# A nanobody against a Cellvibrionaceae acylphosphatase

The surface this nanobody covers on a Cellvibrionaceae acylphosphatase consists of two helices and an adjoining loop, with exposed hydrophobic side chains among polar and charged ones. Every structure and binding effect described here is computed, not measured.

Target sequence: MEIKKGWVSGRVQGVGFRYFTQQTAESLGLEGYAKNLSDGRVEVLLSGPSSRITEAQQALTLGPELARVSSVEWMDVDAESAMAGFRIL

Starting binder: EVQLVESGGGLVQPGGSLRLSCAASGGTSSNYVMGWFRQAPGKEREFVAAITWRRGKTAYADSVKGRFTISADNSKNTAYLQMNSLKPEDTAVYYCAKRSGGGYKDWGQGTLVTVSS

Predicted structure:
Amino acid sequence: MEIKKGWVSGRVQGVGFRYFTQQTAESLGLEGYAKNLSDGRVEVLLSGPSSRITEAQQALTLGPELARVSSVEWMDVDAESAMAGFRIL
Amino acid sequence: EVQLVESGGGLVQPGGSLRLSCAASGGTSSNYVMGWFRQAPGKEREFVAAITWRRGKTAYADSVKGRFTISADNSKNTAYLQMNSLKPEDTAVYYCAKRSGGGYKDWGQGTLVTVSS
Repeated sequence: MEIKKGWVSGRVQGVGFRYFTQQTAESLGLEGYAKNLSDGRVEVLLSGPSSRITEAQQALTLGPELARVSSVEWMDVDAESAMAGFRIL
Repeated sequence: EVQLVESGGGLVQPGGSLRLSCAASGGTSSNYVMGWFRQAPGKEREFVAAITWRRGKTAYADSVKGRFTISADNSKNTAYLQMNSLKPEDTAVYYCAKRSGGGYKDWGQGTLVTVSS
């Protein structure tokens, strides 16, 4: 079980990206959140099995139809970060 | 409902190449992701590569970057996986899958790739 936090850059707000992330996470049994940031990025937290997180990371690189993902940065976070379900923030 | 049919699997020596095809039929949605997954006996299915149908944007697993190339031919409704520099650890049943939303929900039946001397 791992927790990863990511920052998605590009044309990623107002294009259904957070909903896309939620659907992806739920299909993989992952918990966390997707949050619009004021600088135009989307912050994503993914919690679950490492193989499922890796699959979600690949999906986020592609994004939904209207998104244009330019880059994604990821970092590991401490396991003490607790989260229930997947939330849009 | 979409039907996905993989082809092109077979036996190949290490260092060799194969090209897999995934033909889609029955679907009318124009915007989706086609992905390739693989599963070796006794192991979990793992992601290999994906391509967005309209944009042509690709993603690859680290284990295949530089060796595998995914592409799509929209006129034939077909995705391809070019596999070069094949290794014994690439041996698996390869599945194509289609994703129109948050998950891959349409799956092919698989094509076996065996890399062995």

Numbering runs sequentially along each chain, without an antibody scheme. Each mutant carries one swap in the binder and is compared with the incumbent, the best design so far.

## Mutant 1

Does G to L at position 101 hurt or help binding? It hurts predicted binding greatly. G101, in CDR3, has no steady target contact, yet leucine leaves the binding arrangement uncertain. The loop may depend on glycine's backbone freedom.

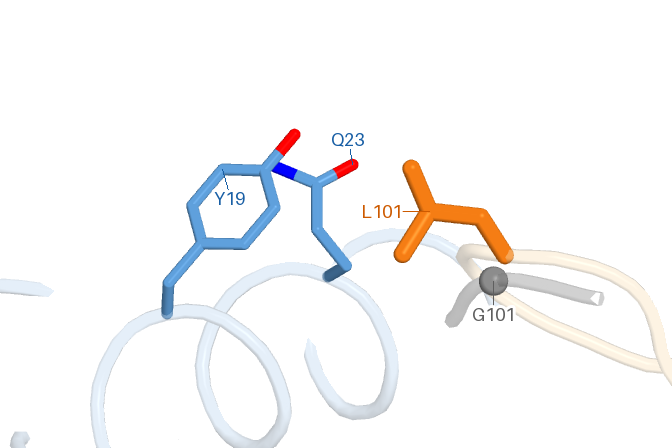
G to L at position 101 near target Y19 and Q23, with the old side chain gray, the new one orange and target residues blue. Only one of the repeated predictions is pictured each time, with dashes for its possible hydrogen bonds; only those that persist from model to model count as bonds in the text.

## Mutant 2

Does R to A at position 55 disrupt association? Yes, severely, in the prediction. This CDR2 arginine hydrogen-bonds to the backbone of target L62 and G63, despite lying near the positive target R68. Alanine gives no reliable complex, suggesting that arginine's reach and bonding outweigh the repulsion.

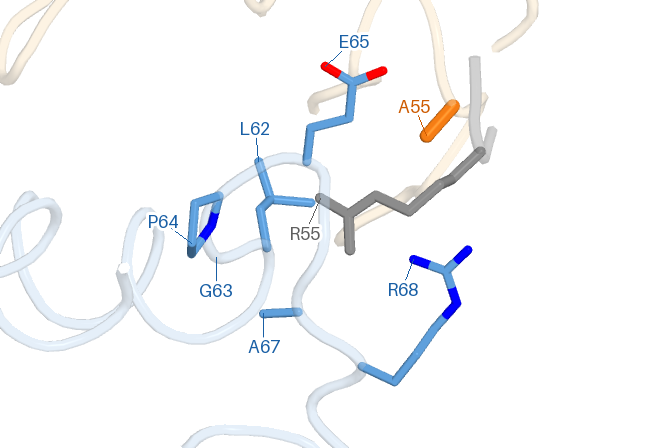
R to A at position 55, with target L62, G63 and R68.

## Mutant 3

Would you expect R to H at position 99 to help engagement? No, it should hinder it badly. R99, in CDR3, rests against target F20, while the histidine mutant cannot be placed confidently. Its shorter side chain may be unable to reproduce that fit.

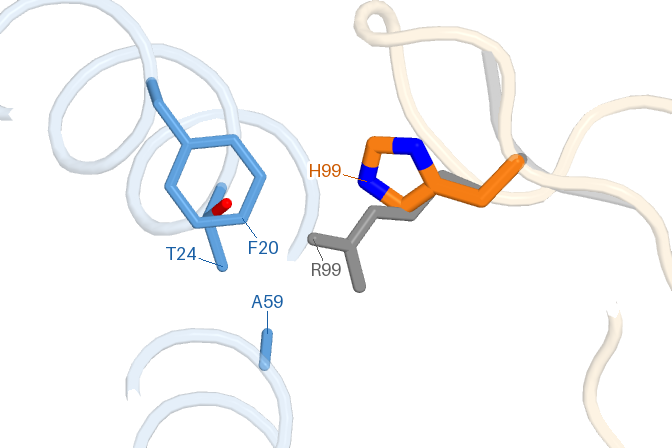
R to H at position 99, overlaid on the incumbent's pose, with target F20, T24 and A59.

## Mutant 4

Will R to M at position 54 strengthen engagement? No, it is predicted to weaken it. This CDR2 arginine forms a salt bridge with target E65. Neutral methionine cannot, which may be why the docking becomes uncertain.

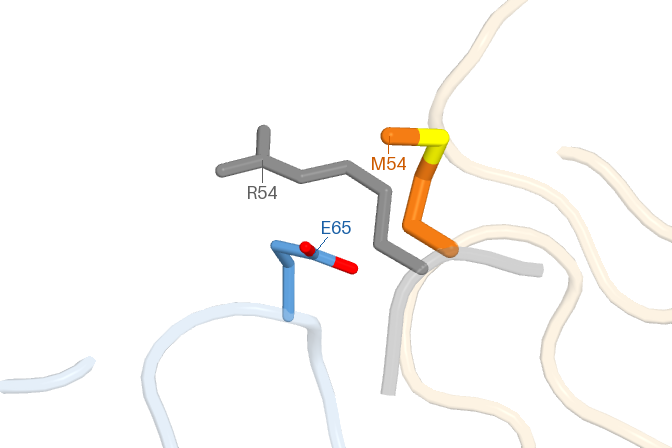
R to M at position 54, with target E65.

## Mutant 5

Does A to Y at position 50 at least match the incumbent? No, its predicted binding falls far short. A50, in CDR2, only grazes target L62. Tyrosine yields no trustworthy placement, perhaps because it crowds the binder residues gathered around that leucine.

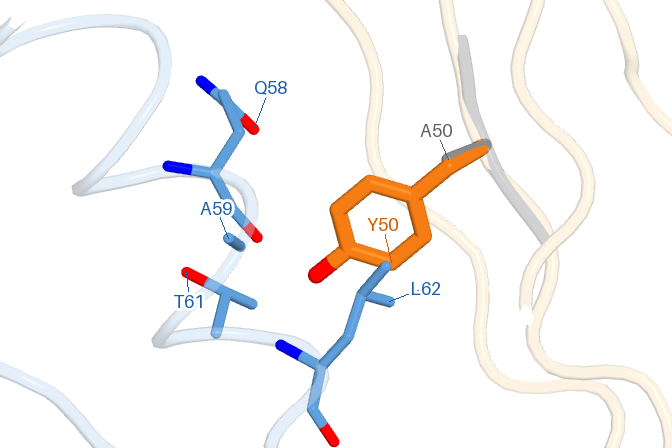
A to Y at position 50, overlaid on the incumbent's pose, with target Q58, A59, T61 and L62.

## Mutant 6

Does R to Y at position 54 hurt or help? It hurts predicted binding. Like methionine, tyrosine lacks the charge to pair with target E65 and leaves the complex unsettled. The charge seems useful in the starting design.

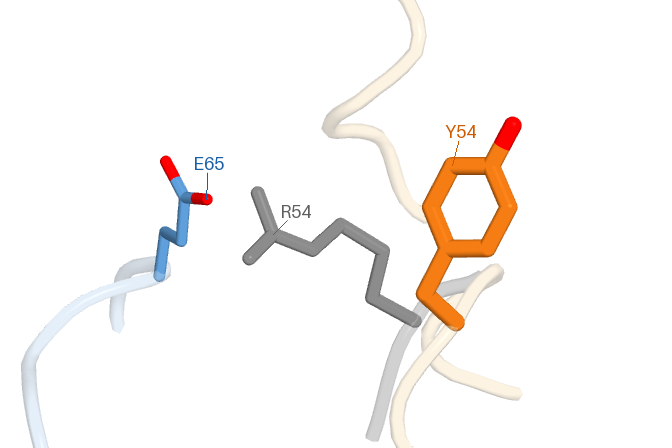
R to Y at position 54, with target E65.

## Mutant 7

Does N to F at position 31 disrupt association? No, predicted association improves greatly, and this mutant becomes the incumbent. N31, in CDR1, lies against target E65, whereas F31 makes no lasting contact. Instead, binder Y32 settles against target P64 and E65, and binder R99 hydrogen-bonds to the target's G63 backbone.

The binder gives up the R54 salt bridge, the R55 bond to target L62 and the G102 bond to target S27. The gain may therefore come indirectly, from reseating the loops, and the salt bridge is evidently dispensable in this setting.

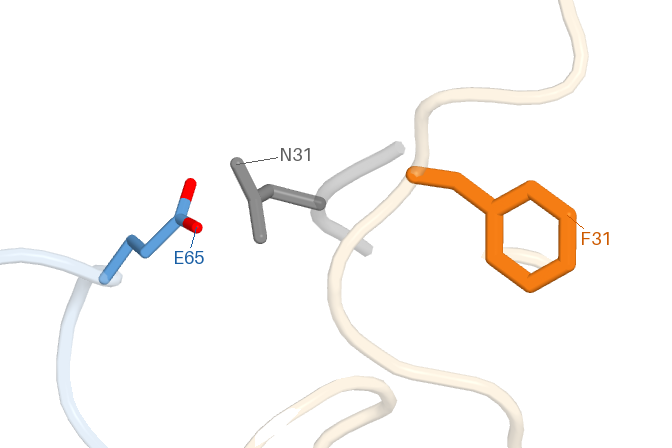
N to F at position 31, with target E65.

## Mutant 8

Would you expect G to Y at position 101 to help engagement? No, it should hinder it. G101 now brushes target F20 and Q23. Tyrosine reaches target Y19, F20 and P64 and hydrogen-bonds to the G16 backbone, while binder R54 regains its salt bridge.

However, binder R45 loses a salt bridge to target E55, and binder R99 and G102 lose their bonds to target G63 and T24, respectively. The new contacts apparently cost more than they return.

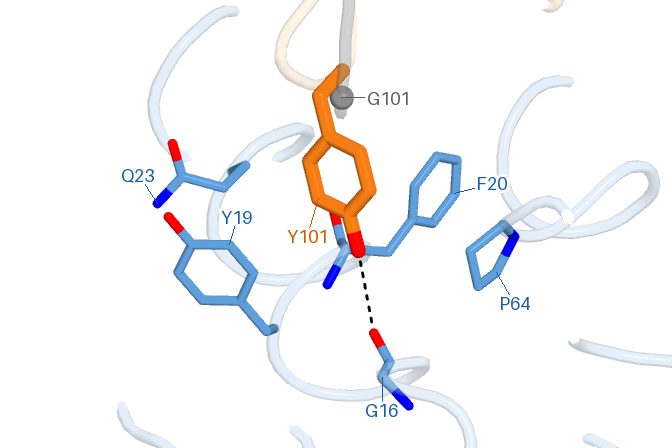
G to Y at position 101, with target G16, Y19, F20, Q23 and P64.

## Mutant 9

Will G to P at position 101 strengthen engagement? No, the predicted grip is much weaker. Proline only skims target Q23. Binder F37 and R45 both lose hold of target E55, and binder G102 loses its bond to target T24. A stiffened CDR3 plausibly shifts the whole nanobody.

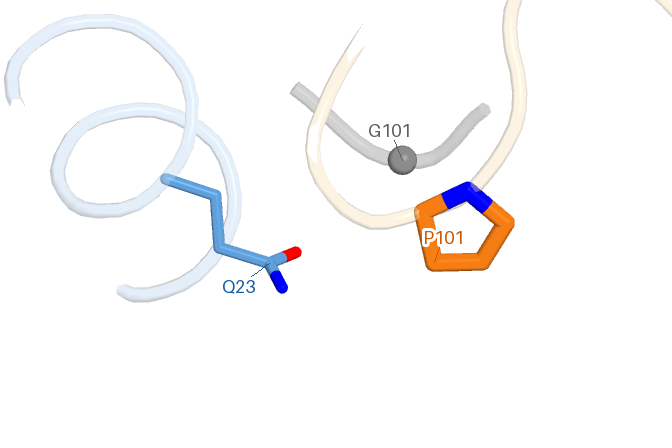
G to P at position 101, with target Q23.

## Mutant 10

Does W to M at position 53 at least match the incumbent? Yes, it surpasses it in predicted binding and takes over, keeping F31. Neither side chain at this CDR2 position touches the target consistently. Binder F31 now replaces Y32 against target P64 and E65, and binder R99 loses its bond to target G63. Removing the bulky tryptophan may let CDR1 settle differently, though the contacts do not establish the cause.

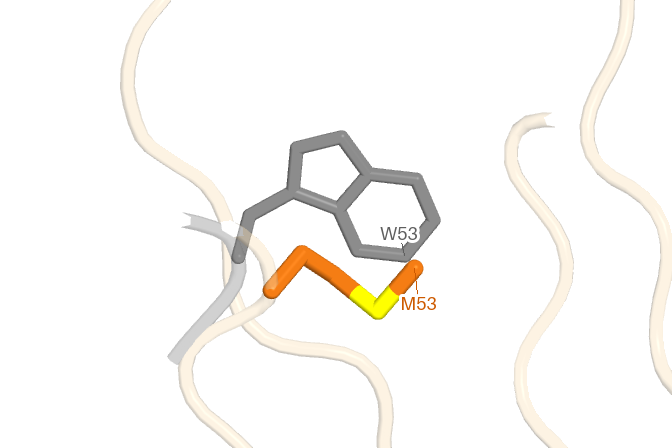
W to M at position 53, with no target residue close enough to be drawn.

## Mutant 11

Does R to Y at position 99 hurt or help? It sharply hurts predicted binding. Arginine still leans on target F20. Tyrosine could in principle stack there, but no dependable complex emerges, so a ring seems a poor substitute for a long, flexible, positive side chain.

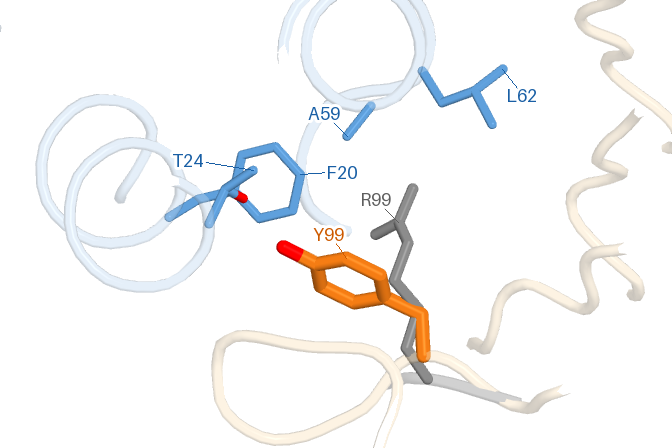
R to Y at position 99, overlaid on the incumbent's pose, with target F20, T24, A59 and L62.

## Mutant 12

Does G to L at position 102 disrupt association? Yes, predicted association suffers. This CDR3 glycine uses its backbone to hydrogen-bond with target Q23 and the T24 backbone. Leucine trades those bonds for packing against target Y19, F20 and Q23. Binder V33 and A59 gain contacts, while binder K57 still touches target T61 but no longer bonds to it. Close backbone approach seems worth more here than added hydrophobic surface.

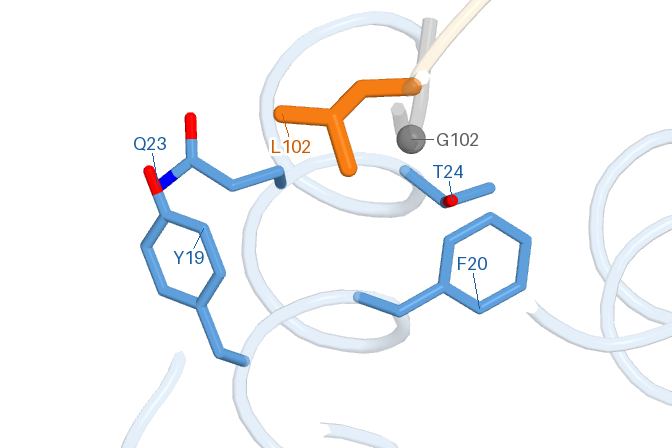
G to L at position 102, with target Y19, F20, Q23 and T24.

## Mutant 13

Would you expect F to N at position 31 to help engagement? No, it should hinder it greatly. F31 covers target P64 and E65, whereas the restored asparagine hardly reaches E65. Binder R54 recovers its salt bridge and binder R55 and V33 their contacts with target L62, but binder K57 loses its bond to target T61. Phenylalanine is thus favored with either W53 or M53, here probably because its ring suits the nonpolar face of proline.

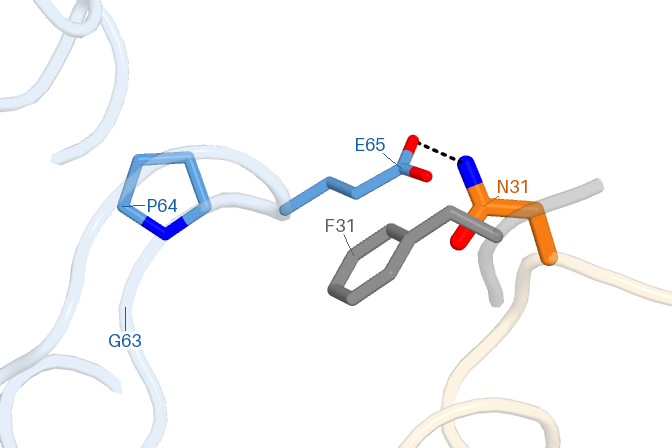
F to N at position 31, with target G63, P64 and E65.

## Mutant 14

Will R to L at position 99 strengthen engagement? No, it is predicted to be far weaker. Arginine's contact with target F20 gives way to an uncertain docking. With histidine and tyrosine also faring poorly, this suggests the site needs arginine's length or charge beyond simple hydrophobic contact.

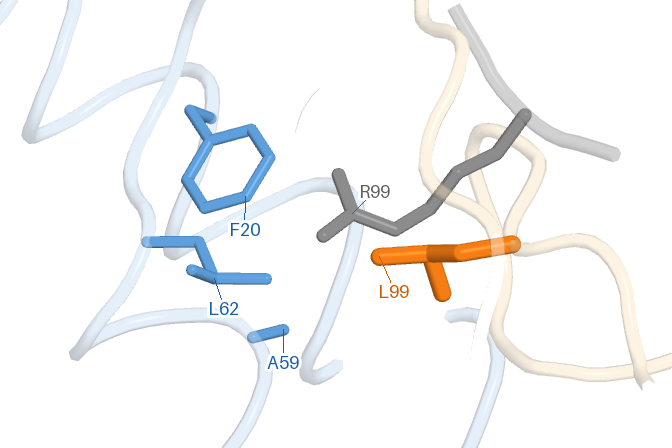
R to L at position 99, with target F20, A59 and L62.

## Mutant 15

Does A to I at position 50 at least match the incumbent? No, it falls far short in the prediction. Isoleucine might seem to extend alanine's light touch on target L62, but no convincing arrangement results. As with tyrosine, lack of room is the likely reason.

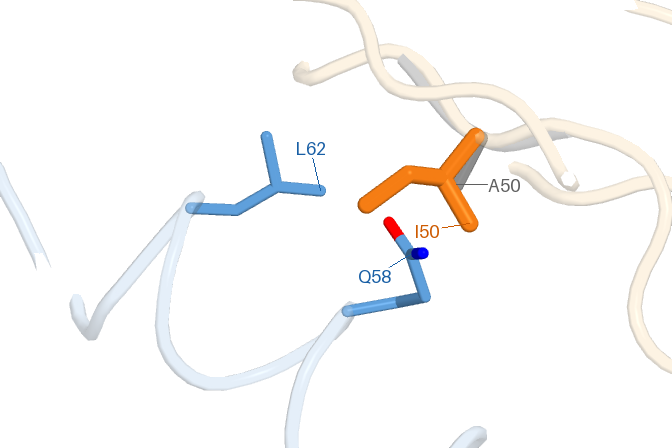
A to I at position 50, overlaid on the incumbent's pose, with target Q58 and L62.

## Mutant 16

Does G to D at position 101 hurt or help? It hurts predicted binding severely. Glycine sits lightly by target F20 and Q23, while aspartate leaves the binder without a well-defined position. Hydrophobic, aromatic, rigid and acidic replacements all lose, pointing to a need for glycine's flexibility.

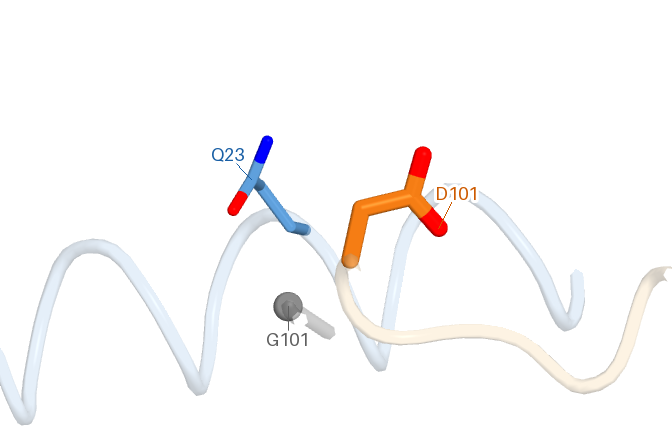
G to D at position 101, with target Q23.

## What this target wants

The best design is mutant 10, which combines N to F at position 31 with W to M at position 53. Its interface is modelled confidently, and its predicted binding is far better than the starting binder's.

Final binder: EVQLVESGGGLVQPGGSLRLSCAASGGTSSFYVMGWFRQAPGKEREFVAAITMRRGKTAYADSVKGRFTISADNSKNTAYLQMNSLKPEDTAVYYCAKRSGGGYKDWGQGTLVTVSS

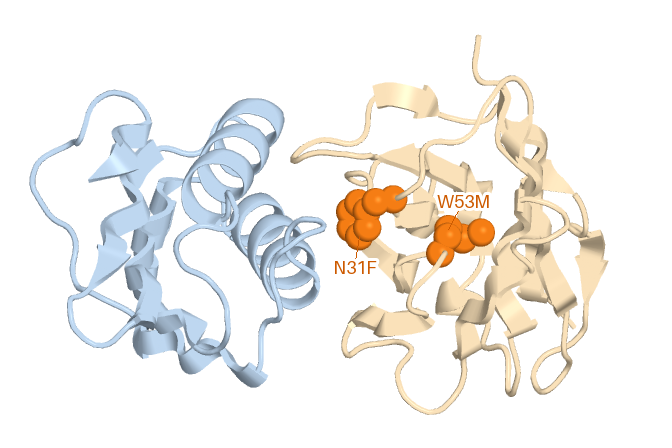
The whole final complex, with the target pale blue, the binder pale orange and side chains that differ from the start as orange spheres.

The predictions favor an aromatic ring at binder position 31 over target P64 and E65, supported by methionine rather than tryptophan at 53. They favor arginine at 99 against target F20, and glycines at 101 and 102, where the binder's backbone bonds to target Q23 and T24. Arginine is also preferred at 54 and 55, although both were tested only in the starting design, and neither retains its original salt bridge or hydrogen bonds.

Other modelled contacts were never tested by swaps. Binder T52, K57 and A59 surround target L62, and K57 bonds to the target's backbone at T61 and V69. In the framework, F37 and R45 hold target E55, F47 and Y60 meet target Q58, and E44 bonds to target S51.

The predictions argue against enlarging binder A50, replacing R99, or adding side chains at 101 and 102, even when those side chains bring new contacts.